A nanobody against an antidote protein from Sphingomonadales

Target, an addiction module antidote protein (the sequence may be one domain of it): MSEILEKLLLPLPDIRSLPSVEAKLIIAFRLAVVASQNSYDCLDHLSERLGGRRAATRILILAETIGAAWQEPFQIGRPCSSLTTPDEIWLVAAIRLAAGDNRPGFDSLSHEMLGDCERERIYHDLGNFVAAYSRPRG
Starting nanobody, the first incumbent: QVQLQESGGGLVQAGGSLRLSCVASGRISSANVMVWFRQAPGKERKFVAAILGEQTYYAESVKGRFTISRDNAKNTVHLQMNSLKPEDTAVYYCHSRNLRTYDDYWGKGTQVTVSS

Structure prediction before any mutation:
């Protein structure tokens, strides 16, 4: 059975029980959303968390694209909260699918949540983030 | 609110086939993962198969023998079980999870018994 599906079937996890990479991604995404909503410049802080400015820039872009795409608001926890949301778990699954270049898996995960144009834009931005996060300095 | 009703269980000889159905009374979308679990007496409930959108997933023990499918027009998920073995004997449960809300729904189960 897919590792991704197994995680999607578990109870909503406490962020402390997640692998450190997944927890970092959730916290970084929360910060990107909060910074965007409050016009706060968090580029340096995100750069430290994600290992480079390219990854920080790409997660900020991803946060803007997601915020524009969802019909209902994409739900995040407060930056320091240990509680995850279903949308945050969806995001981690989506990042893993993009990292594996699994477009059919991403389409199945996002179908009926997102229209065709939104899926294209989000998958593109996920790929750019994954590329930047995998090679943070170059 | 979603209610799930399984049907199609019964007694079958080894090597035979059964087709389970799970009908949902409420709206099911592709944001729902639909899952079959089974539970043998005295054992923990175990994953059998799942469908999410158009992607299907199977436990190794049933791969190649079982096929999960979805009929969206009838709000129904099927499990075609071929080449049945005595170790497939269990109560089979239909499960649905909405991935946006984590609302979980379970059927009451249907008994499958495979005789030697």
């Amino acid at each position: 059975m897919s590792e991704i599906l197994e995680k999607l079937l578990l109870p909503l996890p406490d962020i402390r029980s997640l692998p450190s990479v997944e927890a970092k991604l959730i916290i970084a995404f929360r910060l990107a959303v909060v910074a965007s909503q409050n016009s706060y410049d968090c580029l340096d802080h995100l750069s430290e968390r994600l290992g480079g400015r390219r990854a920080a820039t790409r997660i900020l872009i991803l946060a803007e694209t997601i915020g524009a795409a969802w019909q209902e608001p994409f739900q995040i926890g407060r930056p320091c909260s240990s509680l995850t949301t279903p949308d945050e778990i969806w995001l981690v699954a989506a990042i893993r699918l993009a990292a594996g270049d699994n477009r059919p898996g991403f389409d199945s995960l996002s179908h009926e949540m997102l229209g065709d144009c939104e899926r294209e834009r989000i998958y593109h931005d996920l790929g750019n983030f994954v590329a930047a996060y995998s090679r943070p300095r170059g | 609110q979603v209610q799930l009703q399984e049907s199609g269980g019964g007694l079958v000889q080894a090597g035979g086939s059964l087709r389970l159905s799970c009908v949902a009374s409420g709206r099911i979308s592709s944001a729902n993962v639909m899952v079959w679990f089974r539970q043998a007496p005295g054992k923990e409930r175990k994953f059998v198969a799942a469908i999410l959108g158009e992607q299907t997933y199977y436990a190794e023990s049933v791969k190649g023998r079982f096929t999960i499918s979805r009929d969206n027009a009838k709000n129904t998920v099927h499990l075609q079980m071929n080449s049945l073995k005595p170790e497939d004997t269990a109560v089979y449960y239909c499960h649905s999870r909405n991935l946006r809300t984590y609302d979980d729904y379970w059927g009451k189960g249907t008994q499958v018994t495979v005789s030697s």

Residues are numbered sequentially along each chain shown. Structures and binding outcomes alike are computed, not measured, and may be wrong.

The site on the target is largely greasy: Leu5, Leu8, Leu9 and Leu12 near its start, Pro86 and Ile89 further along, and Leu109 and Met113 on a late helix. Asp87, Glu72 and Glu112 add negative charge. On the starting nanobody, Val33, Val35 and Phe47 rest against the leucines, CDR2 covers Leu5 and Ser108 to Leu109, and CDR3 brings Arg97, Leu99, Arg100 and Tyr102.

1. Q: Does the Val33Ile + Leu52Lys candidate still hold onto the target as well as the incumbent? Binder Val33 (CDR1) lies against target Leu9, and Leu52 (CDR2) against Leu109.
A: No, it is predicted to hold on far less well, and the incumbent stays. The model settles on no reliable pose, so new contacts can't be read. A charged lysine probably suits greasy Leu109 poorly, but the pair was tested together and neither substitution can be blamed alone.

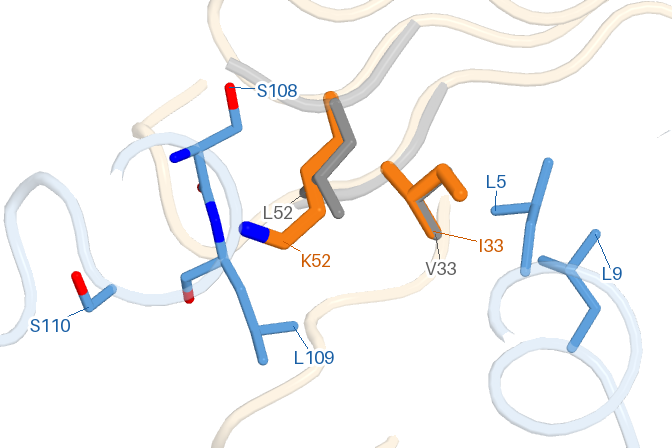
Close-up of Val33Ile + Leu52Lys laid onto the earlier design's pose, with the old side chains gray, the new ones orange and target residues including Leu5, Leu9 and Leu109 blue. Each close-up shows one of several predicted models, with close polar atoms joined by dashes; the text goes by what most predictions agree on, which may be fewer bonds.

2. Q: What is the predicted binding outcome of Ser30Arg + Arg97Phe? Ser30 (CDR1) only grazes Ser108, His111 and Glu112 of the target. Arg97 (CDR3) rests on Leu9, and its side chain hydrogen-bonds to the backbone of Leu8, Leu9 and Leu10.
A: A large reduction, so the incumbent stays. The pose is again unreliable. Phenylalanine cannot make the side-chain hydrogen bonds that arginine made, which may be the main loss, though the Ser30 change came with it.

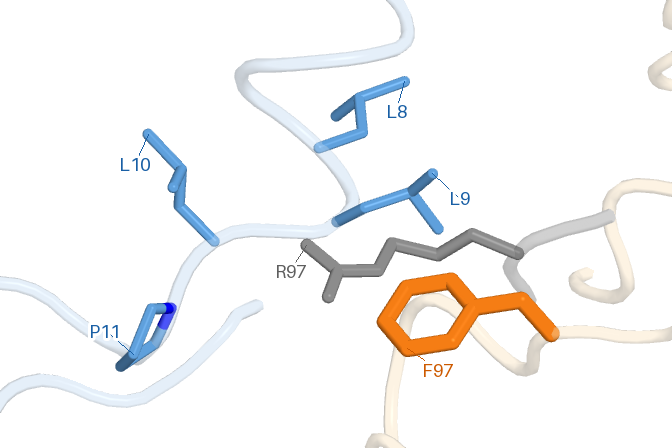
Close-up of Arg97Phe, with target residues Leu8, Leu9, Leu10 and Pro11.

3. Q: Should Tyr57Gly go into the affinity-maturation round? Tyr57 (CDR2) lies against Ser2 and Leu5 of the target.
A: Yes; it is predicted to improve binding, and it is carried forward in the new incumbent. Gly57 keeps only a faint touch on Ser2 and Leu5. Elsewhere, Ser30 now hydrogen-bonds to His111, and Phe47 reaches Glu6 and Leu9. Perhaps losing the bulky ring lets neighbouring residues settle better.

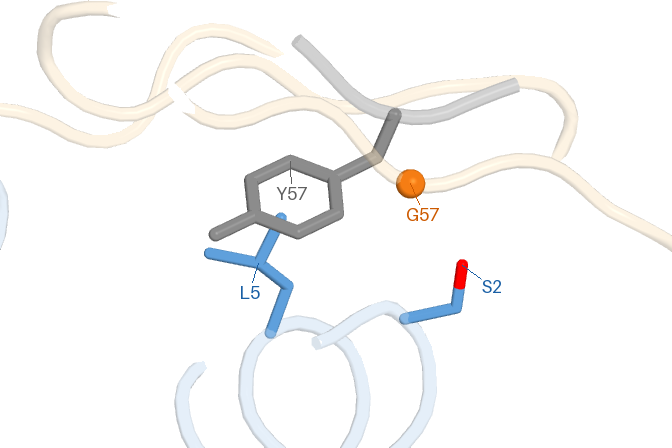
Close-up of Tyr57Gly, with target residues Ser2 and Leu5.

4. Q: Does the Arg97Gly + Thr101Val candidate hold onto the target as well as the incumbent? Arg97 still contacts Leu9 and the backbone of Leu8 to Leu10, while Thr101 (CDR3) makes only slight contact with Pro86.
A: No, it is predicted to do far worse, and the incumbent stays. No dependable pose emerges. Glycine has no side chain to replace arginine's hydrogen bonds, a likely cause, although the valine's share is unknown.

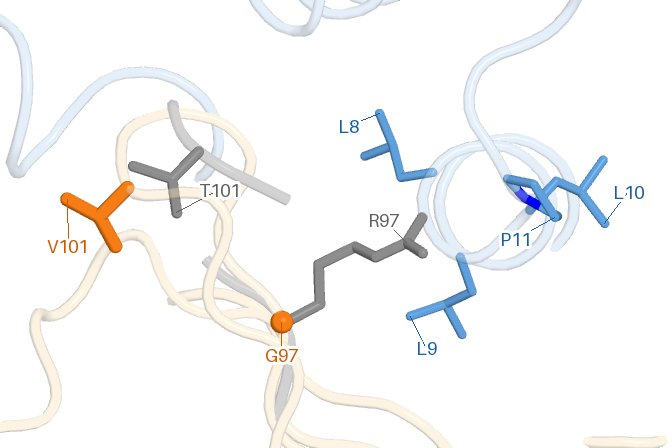
Close-up of Arg97Gly + Thr101Val laid onto the earlier design's pose, with target residues Leu8, Leu9, Leu10 and Pro11.

5. Q: What is the predicted binding outcome of Arg100Tyr + Tyr102Arg? Arg100 (CDR3) forms a salt bridge with target Asp87 and rests on Met113. Tyr102 (CDR3) covers Leu12 and Pro86.
A: A large reduction; the incumbent stays. The modelled pose is not trustworthy. The swap removes a positive charge facing Asp87 and puts one beside a greasy patch, and either could hurt. The test does not separate them.

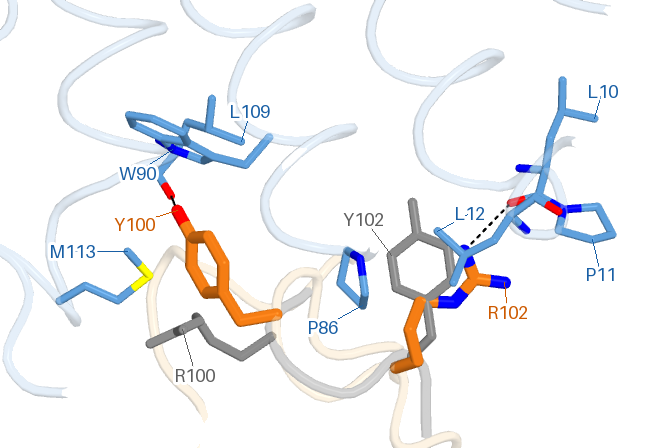
Close-up of Arg100Tyr + Tyr102Arg, with target residues including Leu12, Pro86 and Met113.

6. Q: Should Gln55Glu go into the affinity-maturation round? Gln55 (CDR2) touches Met1, Pro104, Gly105 and Ser108 of the target.
A: No; it is predicted to undermine binding badly, and the incumbent stays. Glu55 touches the same four residues, so its own contacts don't explain the drop. Arg100, however, trades its salt bridge with Asp87 for one with Glu72. The added negative charge may be what this spot tolerates poorly.

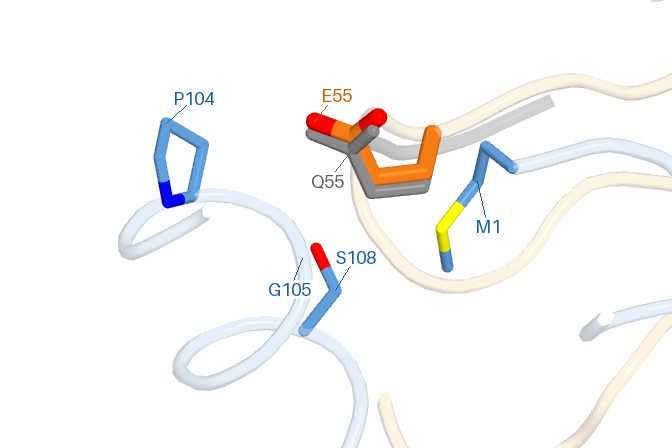
Close-up of Gln55Glu, with target residues Met1, Pro104, Gly105 and Ser108.

7. Q: Does the Glu54Arg candidate hold on as well as the incumbent? The backbone of Glu54 (CDR2) hydrogen-bonds to target Ser108.
A: No, it is predicted to hold on less well, and the incumbent stays. Arg54 merely brushes Ser108 and the hydrogen bond is gone, while Ala31 gains contact with Glu112. The lost bond is a plausible reason, since that gain does not make up for it.

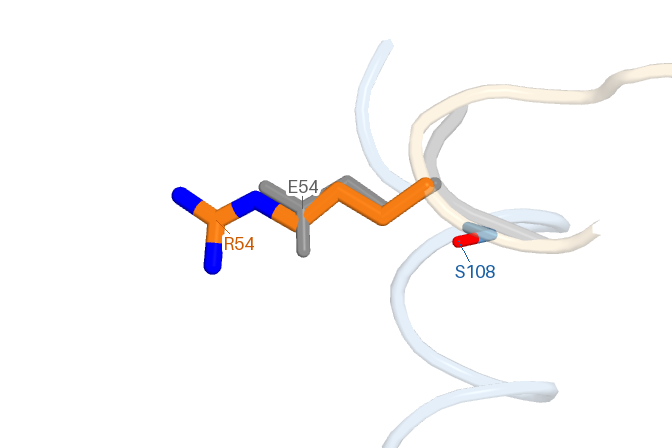
Close-up of Glu54Arg, with target residue Ser108.

8. Q: What is the predicted binding outcome of Ala50Ile + Tyr102Leu? Ala50 (CDR2) rests on target Leu5, and Tyr102 on Leu12 and Pro86.
A: A large reduction, leaving the incumbent in place. With no reliable pose, the contacts offer no explanation. Leucine is greasy but lacks tyrosine's aromatic ring, and isoleucine is bulkier than alanine; either may matter.

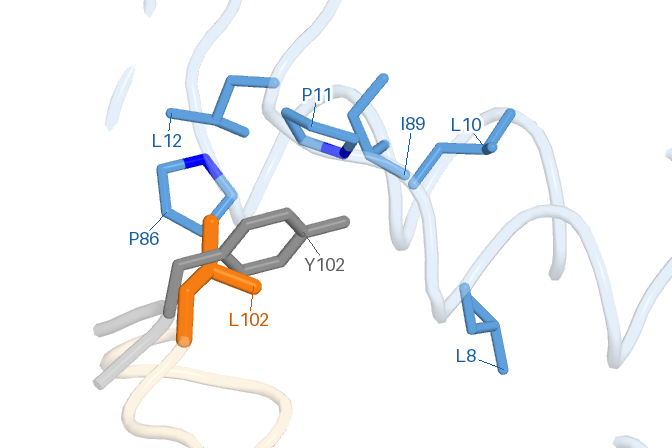
Close-up of Tyr102Leu, with target residues including Leu8, Leu12, Pro86 and Ile89.

9. Q: Should Glu54Lys + Arg97Tyr go into the affinity-maturation round? Glu54 offers its backbone hydrogen bond to Ser108, and Arg97 its side-chain bonds to the backbone of Leu8 to Leu10.
A: No; it is predicted to weaken binding greatly, and the incumbent stays. The pose is uncertain once more. Tyrosine is polar at its tip but lacks arginine's charge and several hydrogen-bonding groups, so it may be a poor stand-in. The lysine may add to the harm.

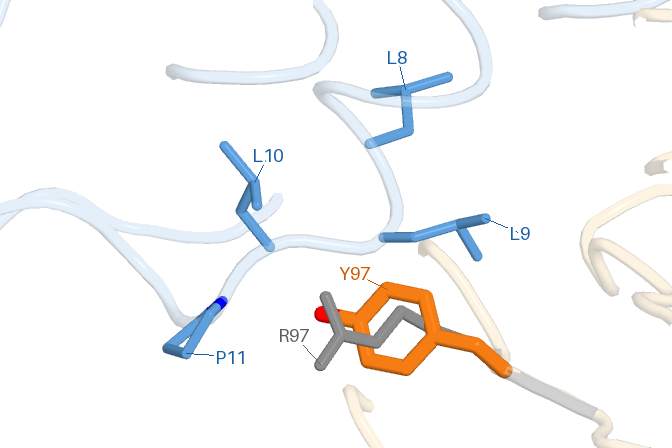
Close-up of Arg97Tyr laid onto the earlier design's pose, with target residues Leu8, Leu9, Leu10 and Pro11.

10. Q: Does the Tyr102His candidate hold onto the target as well as the incumbent? Tyr102 lies over Leu12 and Pro86.
A: No, it is predicted to be far weaker, and the incumbent stays. His102 keeps both contacts and adds Pro11, so contacts alone don't account for the result. Histidine's smaller, more polar ring may simply suit this greasy patch less.

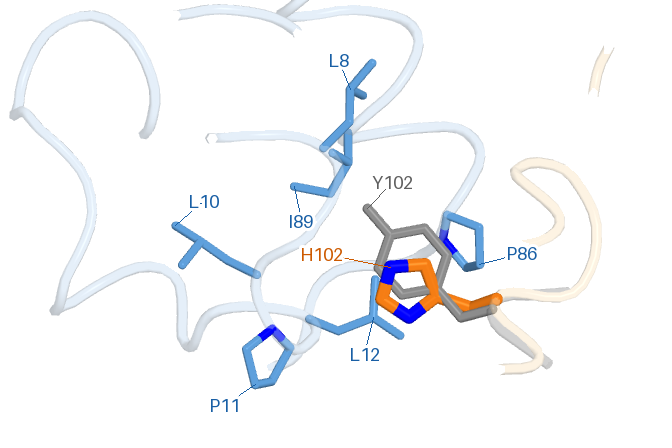
Close-up of Tyr102His, with target residues including Pro11, Leu12 and Pro86.

11. Q: What is the predicted binding outcome of Gln55Met + Tyr102Trp? Gln55 touches Met1, Pro104, Gly105 and Ser108; Tyr102 covers Leu12 and Pro86.
A: An improvement, and both substitutions are carried forward in the new incumbent. Trp102 reaches Leu8, Leu12, Pro86 and Ile89, and its side chain hydrogen-bonds to the backbone of Leu10. Met55 keeps only Ser108. The larger aromatic surface probably helps, but the pair shares the credit.

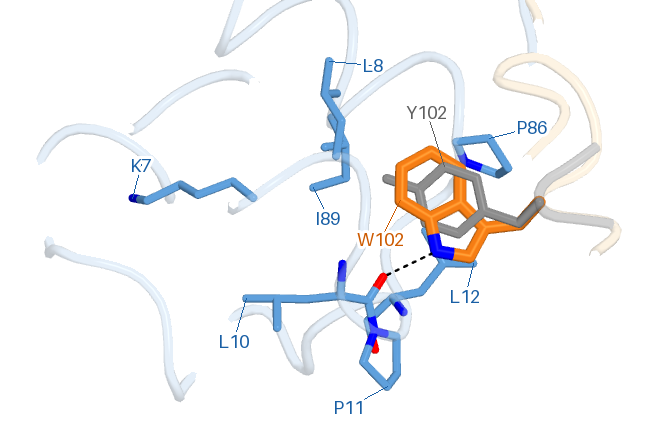
Close-up of Tyr102Trp, with target residues including Leu8, Leu10, Leu12, Pro86 and Ile89.

12. Q: Should Ser30Arg go into the affinity-maturation round? Ser30 now rests against target Glu112.
A: Optional; predicted binding is about the same, and the incumbent stays. Arg30 also meets Glu112, while Arg100 loses its contact with Trp70. Any benefit from placing positive charge near Glu112 may be offset by that loss.

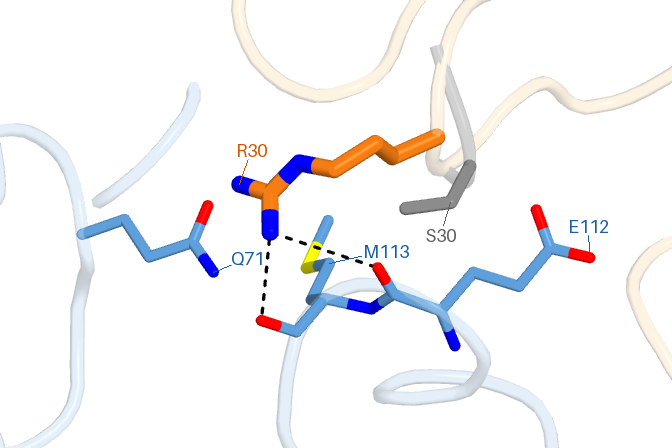
Close-up of Ser30Arg, with target residues Gln71, Glu112 and Met113.

13. Q: Does the Leu52Phe candidate hold on as well as the incumbent? Leu52 sits against Leu5 and Leu109 of the target.
A: No, it is predicted to be far weaker, and the incumbent stays. Phe52 keeps both leucines and adds Ser108, but Ala31 and Leu99 lose Met113, and Arg100 loses its hydrogen bond to the backbone of Pro73. The bulkier ring may disturb these neighbours.

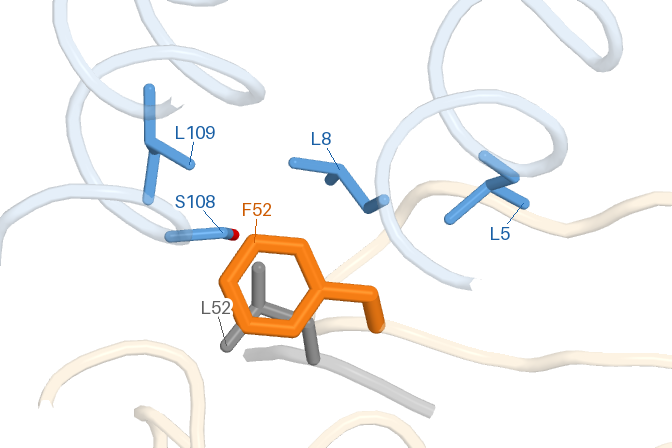
Close-up of Leu52Phe, with target residues Leu5, Leu8, Ser108 and Leu109.

14. Q: What is the predicted binding outcome of Gly53Tyr? Gly53 (CDR2) scarcely meets target Ser108.
A: No meaningful shift, so the incumbent stays. Tyr53 covers Ser108 and His111, and Ser30 gains a hydrogen bond to Glu112. Against that, Arg100 loses its hydrogen bond to the backbone of Pro73, and Leu99 loses Met113. Gains and losses may roughly cancel.

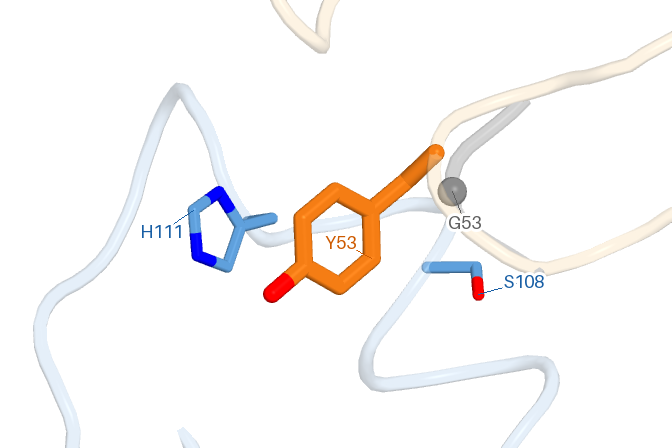
Close-up of Gly53Tyr, with target residues Ser108 and His111.

15. Q: Should Arg97Ser go into the affinity-maturation round? Arg97 rests on Leu9, with side-chain hydrogen bonds to the backbone of Leu8 and Leu10.
A: No; it is predicted to undermine binding severely, and the incumbent stays. The pose becomes unreliable. Serine is polar but much shorter, so it probably cannot replace what arginine does here. This time the position is tested alone.

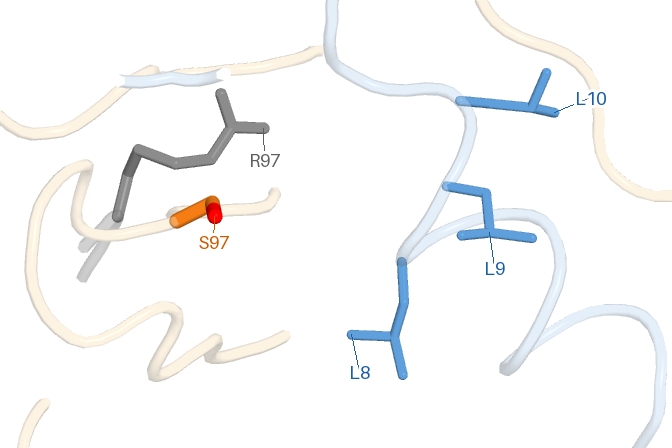
Close-up of Arg97Ser, with target residues Leu8, Leu9 and Leu10.

The overall best is the incumbent carrying Tyr57Gly, Gln55Met and Tyr102Trp, predicted to bind far better than the starting nanobody.

Final nanobody: QVQLQESGGGLVQAGGSLRLSCVASGRISSANVMVWFRQAPGKERKFVAAILGEMTGYAESVKGRFTISRDNAKNTVHLQMNSLKPEDTAVYYCHSRNLRTWDDYWGKGTQVTVSS

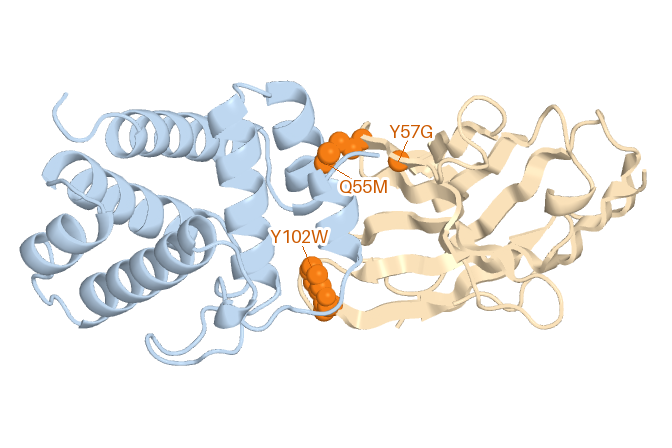
The whole final complex, with the target pale blue, the binder pale orange and the side chains that differ from the start shown as orange spheres.

What does this target want from a binder? The predictions favor a long, positively charged arginine at 97, bonding to the backbone of the Leu8 to Leu10 stretch; every replacement tried there fares far worse, and serine does so alone. At 102 they favor a large aromatic side chain over Leu12 and Pro86: histidine fails alone, leucine and arginine fail in pairs, and tryptophan appears in the best design, though alongside Met55. Leu52 seems best left as leucine, since phenylalanine does much worse. At 55, avoid negative charge; methionine is acceptable, at least with Trp102. Glu54 is worth keeping for its backbone bond to Ser108, and glycine is preferred to tyrosine at 57. Positions 30 and 53 look tolerant. Arg100, facing Asp87, looks valuable, but its replacement was tried only together with a change at 102. Val33, Ala50 and Thr101 were likewise changed only in pairs, so their own preferences remain open.